Designing a minibinder against a Paramecium HIT domain-containing protein

This site on a Paramecium HIT domain-containing protein posed a mixed chemical problem. An exposed strand edge offered backbone hydrogen bonds, while the helical surface beside it was largely hydrophobic, with a polar and charged rim. All structures and binding effects here came from a prediction model, so they are plausible guesses and not measurements.

Target sequence: MDYFKFGSLIIPGSLVFWNKQYCYCTIPVVKLLPGHVLLIPKRQSLRLQDLDPAEIFDLGLSVKFLTKSLEKYFDCTSSTVNVSSFSNESDGLNHCFIHIIPRKEGDIKKNDDLYGLLENYPNDFIRQFHNTLGLGNAFSDQMRDTLSQEAKKYKEFLQQCLHEEIKLK

Starting binder, 85 residues: MTIDIKRKDGIKYVTIYEDGEKIELEFDKENDEKLEELLGDMYKVYEEYKDDRDELIERLLELAEKNPDRKYNFYFLLFIVAFSD

This is the structural model for those sequences.
Amino acid sequence: MDYFKFGSLIIPGSLVFWNKQYCYCTIPVVKLLPGHVLLIPKRQSLRLQDLDPAEIFDLGLSVKFLTKSLEKYFDCTSSTVNVSSFSNESDGLNHCFIHIIPRKEGDIKKNDDLYGLLENYPNDFIRQFHNTLGLGNAFSDQMRDTLSQEAKKYKEFLQQCLHEEIKLK
Amino acid sequence: MTIDIKRKDGIKYVTIYEDGEKIELEFDKENDEKLEELLGDMYKVYEEYKDDRDELIERLLELAEKNPDRKYNFYFLLFIVAFSD
Repeated sequence: MDYFKFGSLIIPGSLVFWNKQYCYCTIPVVKLLPGHVLLIPKRQSLRLQDLDPAEIFDLGLSVKFLTKSLEKYFDCTSSTVNVSSFSNESDGLNHCFIHIIPRKEGDIKKNDDLYGLLENYPNDFIRQFHNTLGLGNAFSDQMRDTLSQEAKKYKEFLQQCLHEEIKLK
Repeated sequence: MTIDIKRKDGIKYVTIYEDGEKIELEFDKENDEKLEELLGDMYKVYEEYKDDRDELIERLLELAEKNPDRKYNFYFLLFIVAFSD
């Protein structure tokens, strides 16, 4: 079983459903809307613009494919893509990443609230990660299983989407 | 940076929020001037090499190596997302 770095956190490979040369995508422990996933560069950097061009290209292709595929999975036609960056090293996450959130009409009456939740998300993620998936937590196995089941469903669906795209090209 | 993507009737509507600014794009051929202003040399490279993905990547990597201010990488990501459909 593989493990993936996200700042000082270790993401279990069972939660990762998309694994590319320079990035991976995981089910988050803090989910703002159905289908919310995190696309994370494998190399830790504070800002997306400090990554190498090959890394940015890998992320961009992943965003294109993931937004299109997850919109299909959730039967919607909209996505919100948010880049989370860090201006300075701190005791926080220190690892830029990308939110991908499929959107439906009326899914959040409070669109401004979503952008507010995204602003504080890294701190919420660290806290919830420790409370649910942290080392030595006896109850973390159930949460891992739940998130792993969701990741397995996405992985199978995305593989199907890839086969369809390759055959049509 | 936040990017909202909406797909309706074969048209991709993209709204970009960055540094307190809002840029609204409707993707068809008629928005190319706005994208050229935003992306500069990246847009020219894209237009020249868009039918050859391996060459496009090589040319974009060459262009990015010349830019020590990595803000360019945000626009590189946006360029790929905006034009890869």

At the start, the binder's first strand paired with the target backbone from Thr77 to Val83, and its second and third helices lay against the target between Leu48 and Val63. Every mutation below was made in the binder and judged against the baseline, the best design up to that point.

Trial 1, Arg70→Leu/Phe76→Met, ranked worse and was dropped. In the third helix, Arg70 had rested on target Gln49 and Phe76 on target Pro53 and Ile56. Neither replacement held a contact, and the binder shifted, taking its second helix off target Pro53.

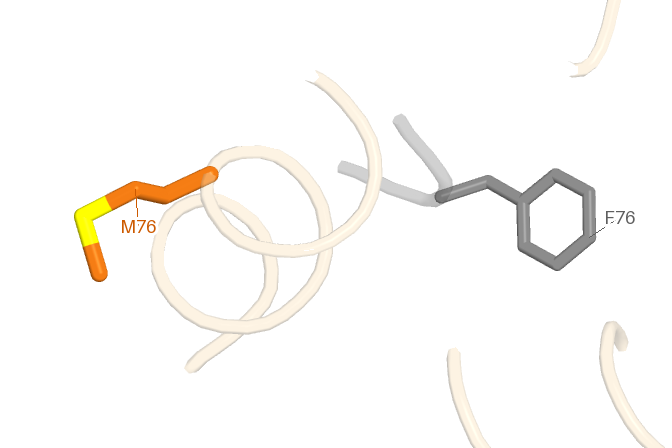
Phe76→Met, with the old binder laid onto the new pose, the old side chain gray and the new one orange; target residues, blue in close-ups, are too distant to be drawn here. These views use one predicted model apiece and draw its polar contacts as dashes; the text follows the consensus of the predictions, so the two can differ.

Trial 2, Thr2→Ile/Arg53→Glu/Leu77→Phe/Val81→Ile, was predicted to be beneficial and became the baseline. In the third helix, Leu77 had touched only target Leu59, whereas Phe77 reached target Leu48, Ile56, Leu59, Gly60, Val63, Val83 and Ile98, apparently filling a hydrophobic pocket. Glu53 in the second helix gained salt bridges to target Lys64 and Lys169. Ile2 traded a hydrogen bond to target Asn82 for packing, and Ile81 stayed on target Val63. The ring and the charge reversal were both plausible contributors, but neither was tested alone.

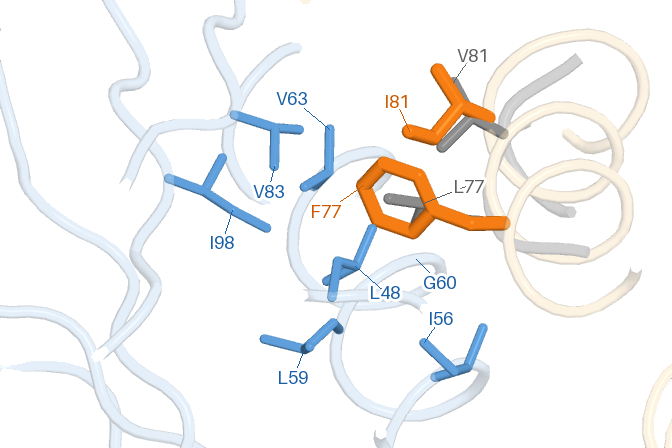
Leu77→Phe/Val81→Ile with target Leu48, Ile56, Leu59, Gly60, Val63, Val83 and Ile98.

Trial 3, Ile2→Leu/Ile23→Val/Leu61→Phe/Phe77→Leu, was far inferior by the score and was discarded. The variant could not be placed reliably, so its contacts were unknown. It removed the ring from the pocket and enlarged a second-helix residue that had fitted against target Pro53 and Phe57. Since the starting design had docked with Leu77, that reversion was probably not the whole story.

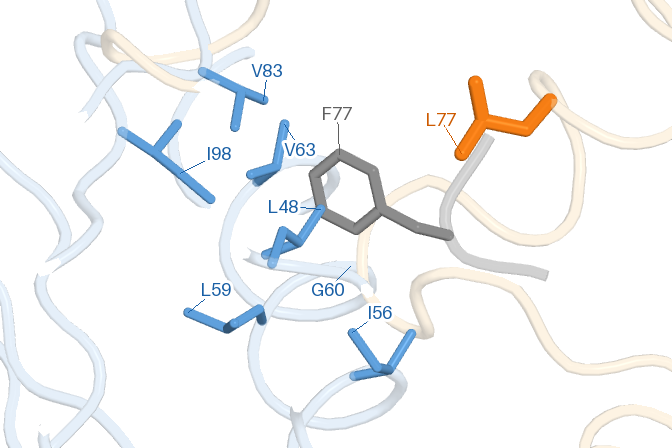
Phe77→Leu laid onto the earlier pose, with target residues including Leu48, Leu59 and Ile98.

In trial 4, Arg7→Gly/Ile57→Glu/Arg70→Glu/Phe77→Tyr, predicted binding was greatly reduced, and the baseline stood. Gly7 kept its backbone pairing with target Thr77 but lost arginine's salt bridge to target Glu71 and hydrogen bond to target Thr67. The binder moved, leaving Tyr77 and both new glutamates without lasting contacts. A hydroxyl is costly to bury among hydrocarbons, which may have kept tyrosine out of the pocket.

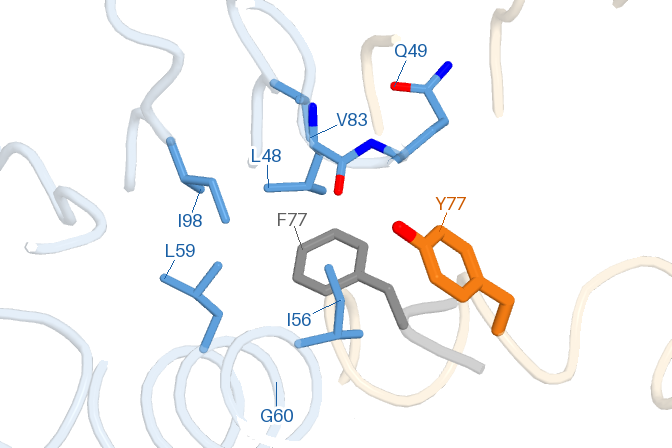
Phe77→Tyr with target residues including Leu48, Ile56, Leu59 and Val83.

Trial 5, Asp4→Pro/Lys12→Glu/Tyr17→His/Ala64→Gly, ranked far worse and was not kept. No dependable binding mode emerged. Asp4 had hydrogen-bonded to target Thr80 and Tyr115, and Ala64 had sat against target Pro53 and Phe57. Proline could not replace those bonds and may have distorted the pairing strand, while glycine may have loosened the second helix.

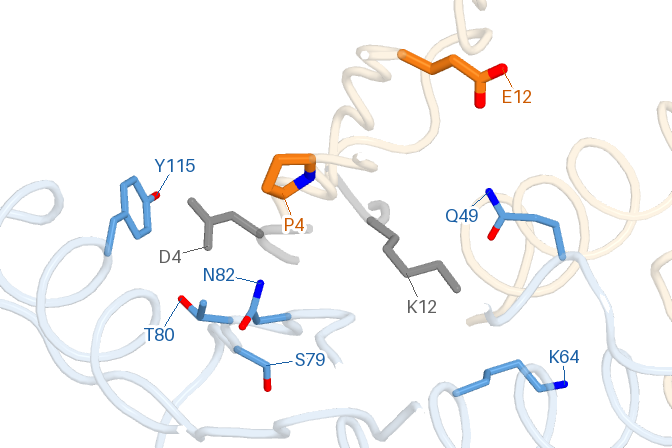
Asp4→Pro/Lys12→Glu laid onto the earlier pose, with target residues including Lys64, Thr80 and Tyr115.

Trial 6, Met1→Tyr/Ile81→Thr, was expected to give a much weaker binder and was set aside. Met1 had held the end of the strand against target Asn82 and Val83, but Tyr1 only grazed target Val81. Thr81 still met target Val63 and added target Gly60, though it brought a hydroxyl to a nonpolar patch. Binder Phe77 also lost touch with target Ile56.

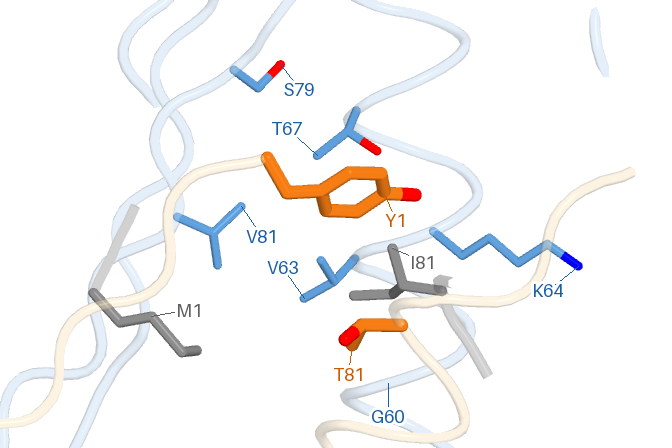
Met1→Tyr/Ile81→Thr, the old binder laid onto the new pose, with target residues including Gly60, Val63 and Val81.

Trial 7, Ile5→Met/Phe77→Thr, was predicted to be strongly deleterious and was dropped. Met5 preserved the backbone pairing with target Ser79 and added packing against target Thr67 and Val81. Small, polar Thr77, however, lost the pocket contacts, and the binder slid. The local gain on the strand seemed unable to pay for the vacated pocket.

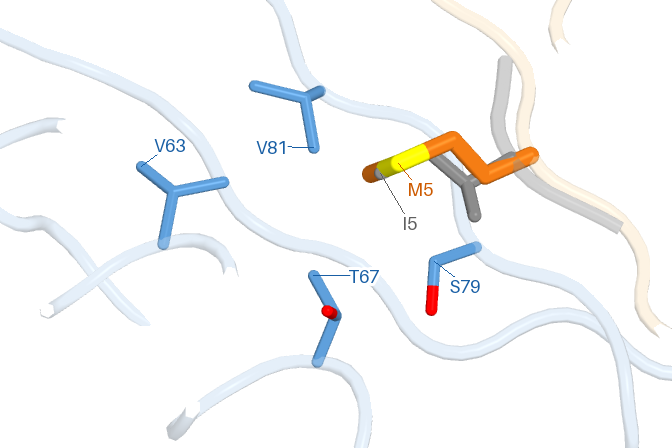
Ile5→Met with target Val63, Thr67, Ser79 and Val81.

Trial 8, Lys12→Arg/Leu61→Gly/Ser84→Ala/Asp85→Leu, ranked far worse, leaving the baseline in place. Leu61 had covered target Pro53 and Phe57, and Ser84 in the tail had leaned on target Lys64. In the altered pose, none of the new residues engaged the target. Glycine both removes packing and destabilizes helices, making it a reasonable suspect.

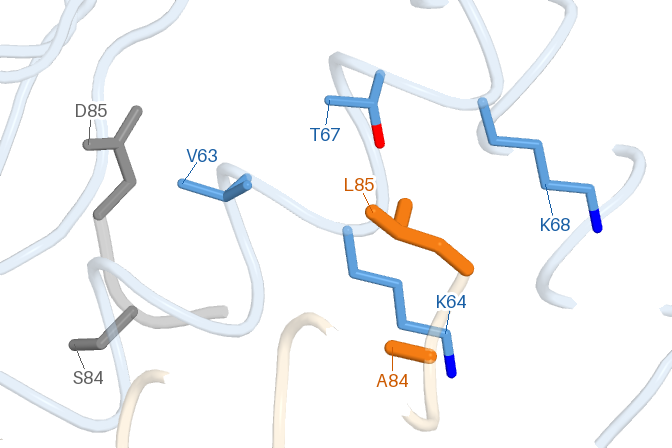
Ser84→Ala/Asp85→Leu, the old binder laid onto the new pose, with target Val63, Lys64, Thr67 and Lys68.

In trial 9, Arg7→Ala/Ile80→Arg, predicted binding was sharply reduced, and the pair was discarded. The docking became uncertain. Alanine could not reproduce the bonds from Arg7 to target Thr67 and Glu71, and Arg80 put a charge where the third helix had lain on target Phe57, Gly60 and Leu61. Either change could have done the damage.

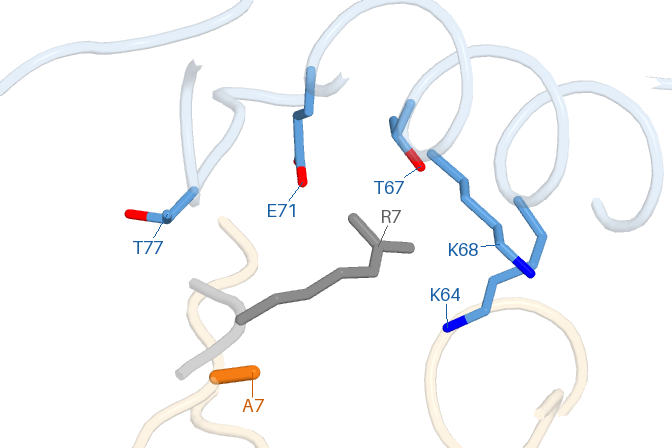
Arg7→Ala with target Lys64, Thr67, Lys68, Glu71 and Thr77.

Trial 10, Met1→Val/Ile2→Arg, was much inferior by the score and was not retained. The old residues had packed the start of the strand against target Asn82, Val83 and Tyr115. A shorter side chain followed by a charged one may have undone that packing, but the modelled complex was too uncertain to tell.

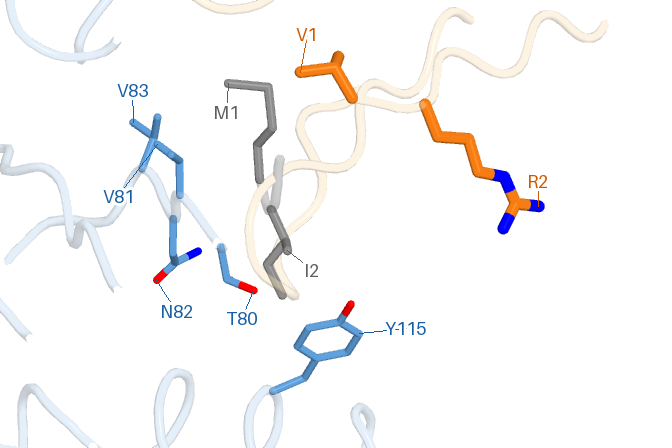
Met1→Val/Ile2→Arg laid onto the earlier pose, with target residues including Asn82, Val83 and Tyr115.

Trial 11, Arg70→Glu/Phe76→Leu, was predicted to be roughly neutral, so the baseline stayed. Arg70 had only brushed target Gln49. Glu70 formed a salt bridge with target Arg47 but also approached target Asp50, so attraction and repulsion may have cancelled. Leu76 kept the contact with target Phe57 and added target Pro53 and Ile56, suggesting that a ring was dispensable here.

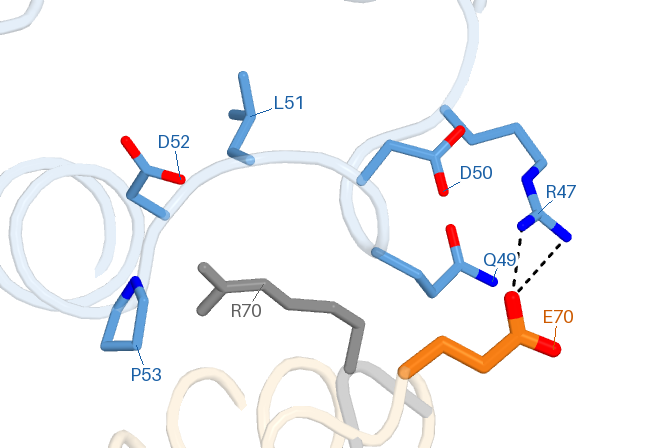
Arg70→Glu with target residues including Arg47, Gln49 and Asp50.

Trial 12, Met1→Ser/Lys6→Tyr/Leu60→Ile/Ile81→Phe, was expected to give a far weaker binder and was dropped. With no trustworthy placement, only the old contacts offered clues. Serine had little with which to replace Met1 against target Val83, phenylalanine may have crowded target Val63, and Ile60 reshaped a residue that had touched target Phe57.

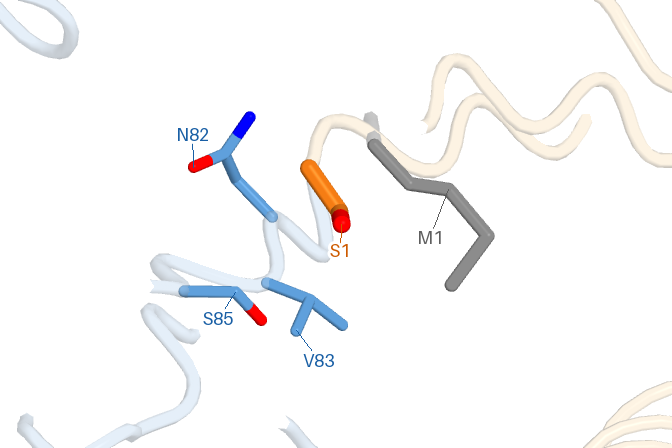
Met1→Ser with target Asn82, Val83 and Ser85.

Trial 13, Leu61→Ile/Arg70→Asp, left predicted binding about unchanged and was not adopted. Like the earlier glutamate, Asp70 paired with target Arg47 while sitting near the negative target Asp50. Ile61 held on to target Phe57 but not target Pro53, so a similar hydrophobic residue seemed tolerable there.

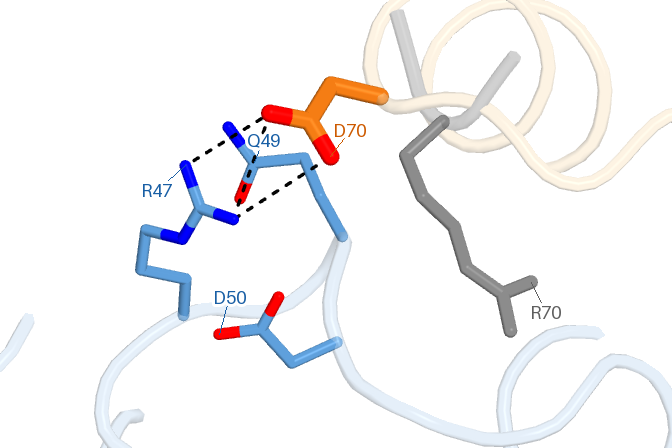
Arg70→Asp, the old binder laid onto the new pose, with target Arg47, Gln49 and Asp50.

Trial 14, Lys6→Thr/Arg70→Ile/Phe76→Trp/Asp85→Tyr, ranked worse and was set aside. Thr6 gained a hydrogen bond to target Ser78, but Trp76 lost the packing on target Phe57, and Ile70 and Tyr85 found no partners. Binder Phe77 also came off target Ile56. Tryptophan may have been too bulky, and, as in trial 1, a hydrophobic residue at position 70 offered little to the polar rim.

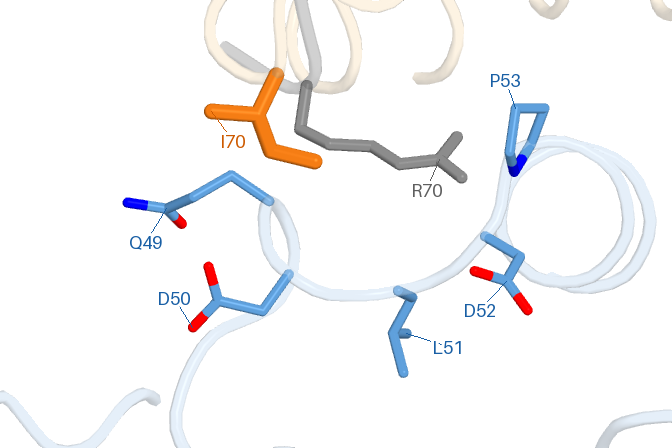
Arg70→Ile with target Gln49, Asp50, Leu51, Asp52 and Pro53.

Trial 15, Ile3→Tyr/Ile5→Leu/Lys6→Thr/Asp85→Gln, was predicted to be highly deleterious and was discarded. The strand pairing came apart: binder positions 3 and 5 lost their backbone bonds to target Val81 and Ser79, and Met1 let go of target Asn82 and Val83. Beta-branched isoleucine favors an extended backbone, so these side chains may have mattered even where the main chain made the bonds.

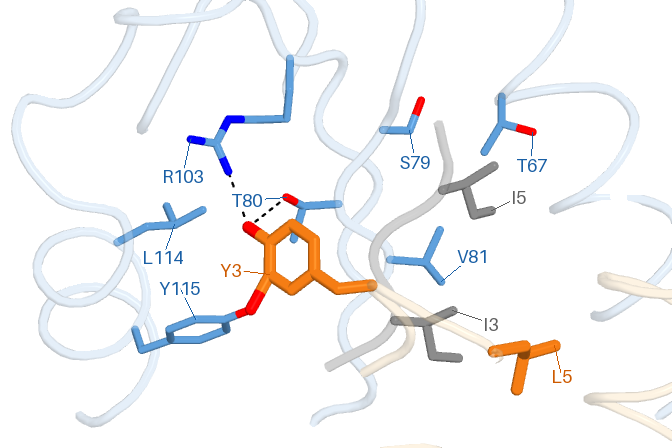
Ile3→Tyr/Ile5→Leu with target residues including Ser79, Thr80, Val81 and Tyr115.

Trial 16, Ile2→Leu/Ile3→Gly/Arg70→His/Ile80→Lys, was far inferior by the score, and the baseline held. The binder had no well-defined position. Glycine probably made the strand too flexible opposite target Val81, while Lys80, like arginine in trial 9, charged a position that had faced target Phe57 and Leu61.

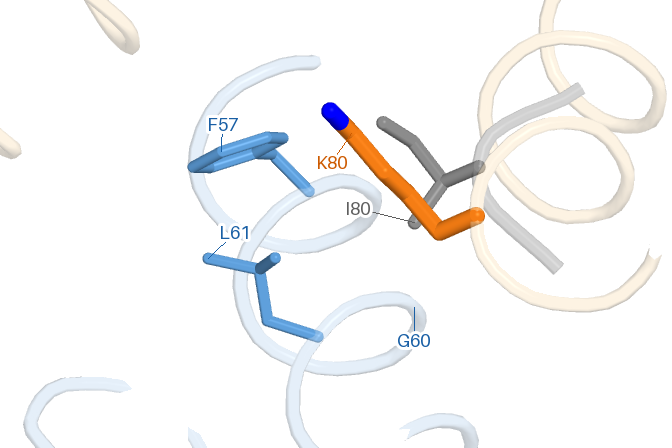
Ile80→Lys with target Phe57, Gly60 and Leu61.

In trial 17, Asp28→Ser/Phe76→Tyr, predicted binding was improved, and both mutations entered the baseline. Tyr76 lay against target Phe57 just as phenylalanine had, and loop position 28 had no persistent target contact before or after. The contacts did not explain the gain.

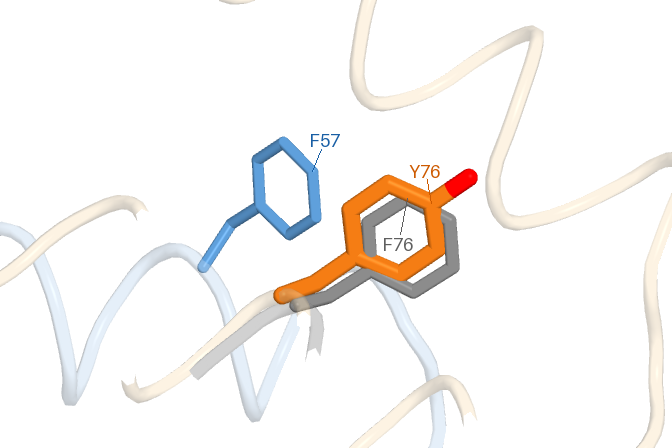
Phe76→Tyr with target Phe57.

Trial 18, Phe74→Asp/Phe83→Met, was superior by the score and was kept. In the baseline, Phe74 of the third helix had no stable partner, whereas Asp74 hydrogen-bonded to target Gln49, and neighboring Asn73 gained a bond to the backbone of target Leu48. Met83 stayed on target Lys64, while binder Glu53 now paired with target Lys169 instead of Lys64. A polar group plausibly suited the rim better than an idle ring, though the mutations were not separated.

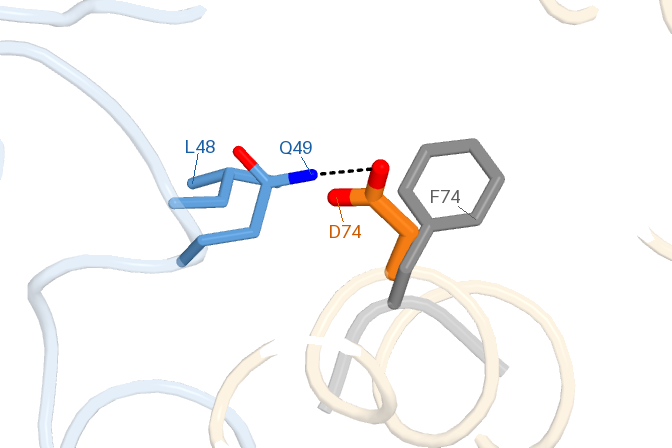
Phe74→Asp with target Leu48 and Gln49.

The best design was that of trial 18, which combined the mutations of trials 2, 17 and 18. It ranked far better than the start, and its interface was predicted with confidence.

Final sequence: MIIDIKRKDGIKYVTIYEDGEKIELEFSKENDEKLEELLGDMYKVYEEYKDDEDELIERLLELAEKNPDRKYNDYYFLFIIAMSD

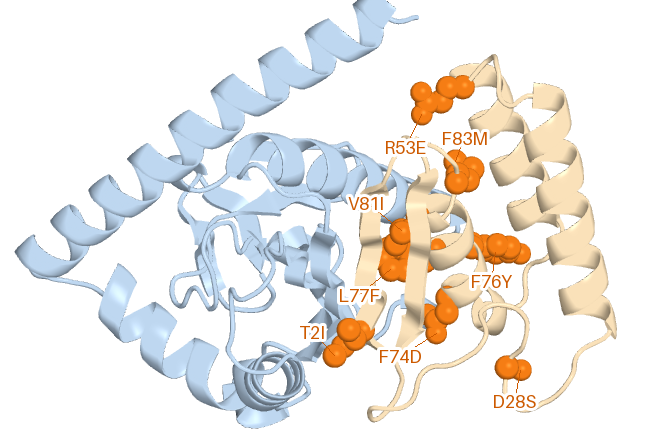
The whole final complex, with the target pale blue, the binder pale orange and side chains that differ from the start as orange spheres.

For this target, the predictions favored a binder strand paired along target Thr77 to Val83. It carried Met1, isoleucines at 2, 3 and 5, Asp4 for hydrogen bonds to target Thr80 and Tyr115, and Arg7 for target Thr67 and Glu71. Beside it they favored a hydrophobic helical face, with Phe77 in the pocket, aliphatic residues at 61, 80 and 81, and Tyr76 on target Phe57. At the rim, polar residues such as binder Glu53, Asn73 and Asp74 found partners, and position 70 tolerated either charge.

Because every trial changed several residues, the warnings are inferences. The predictions argued against proline or glycine in the pairing strand, glycine in the contacting helices, replacing Met1, a smaller or hydroxyl-bearing residue at 77, a positive charge at 80, and a hydrophobic residue at 70.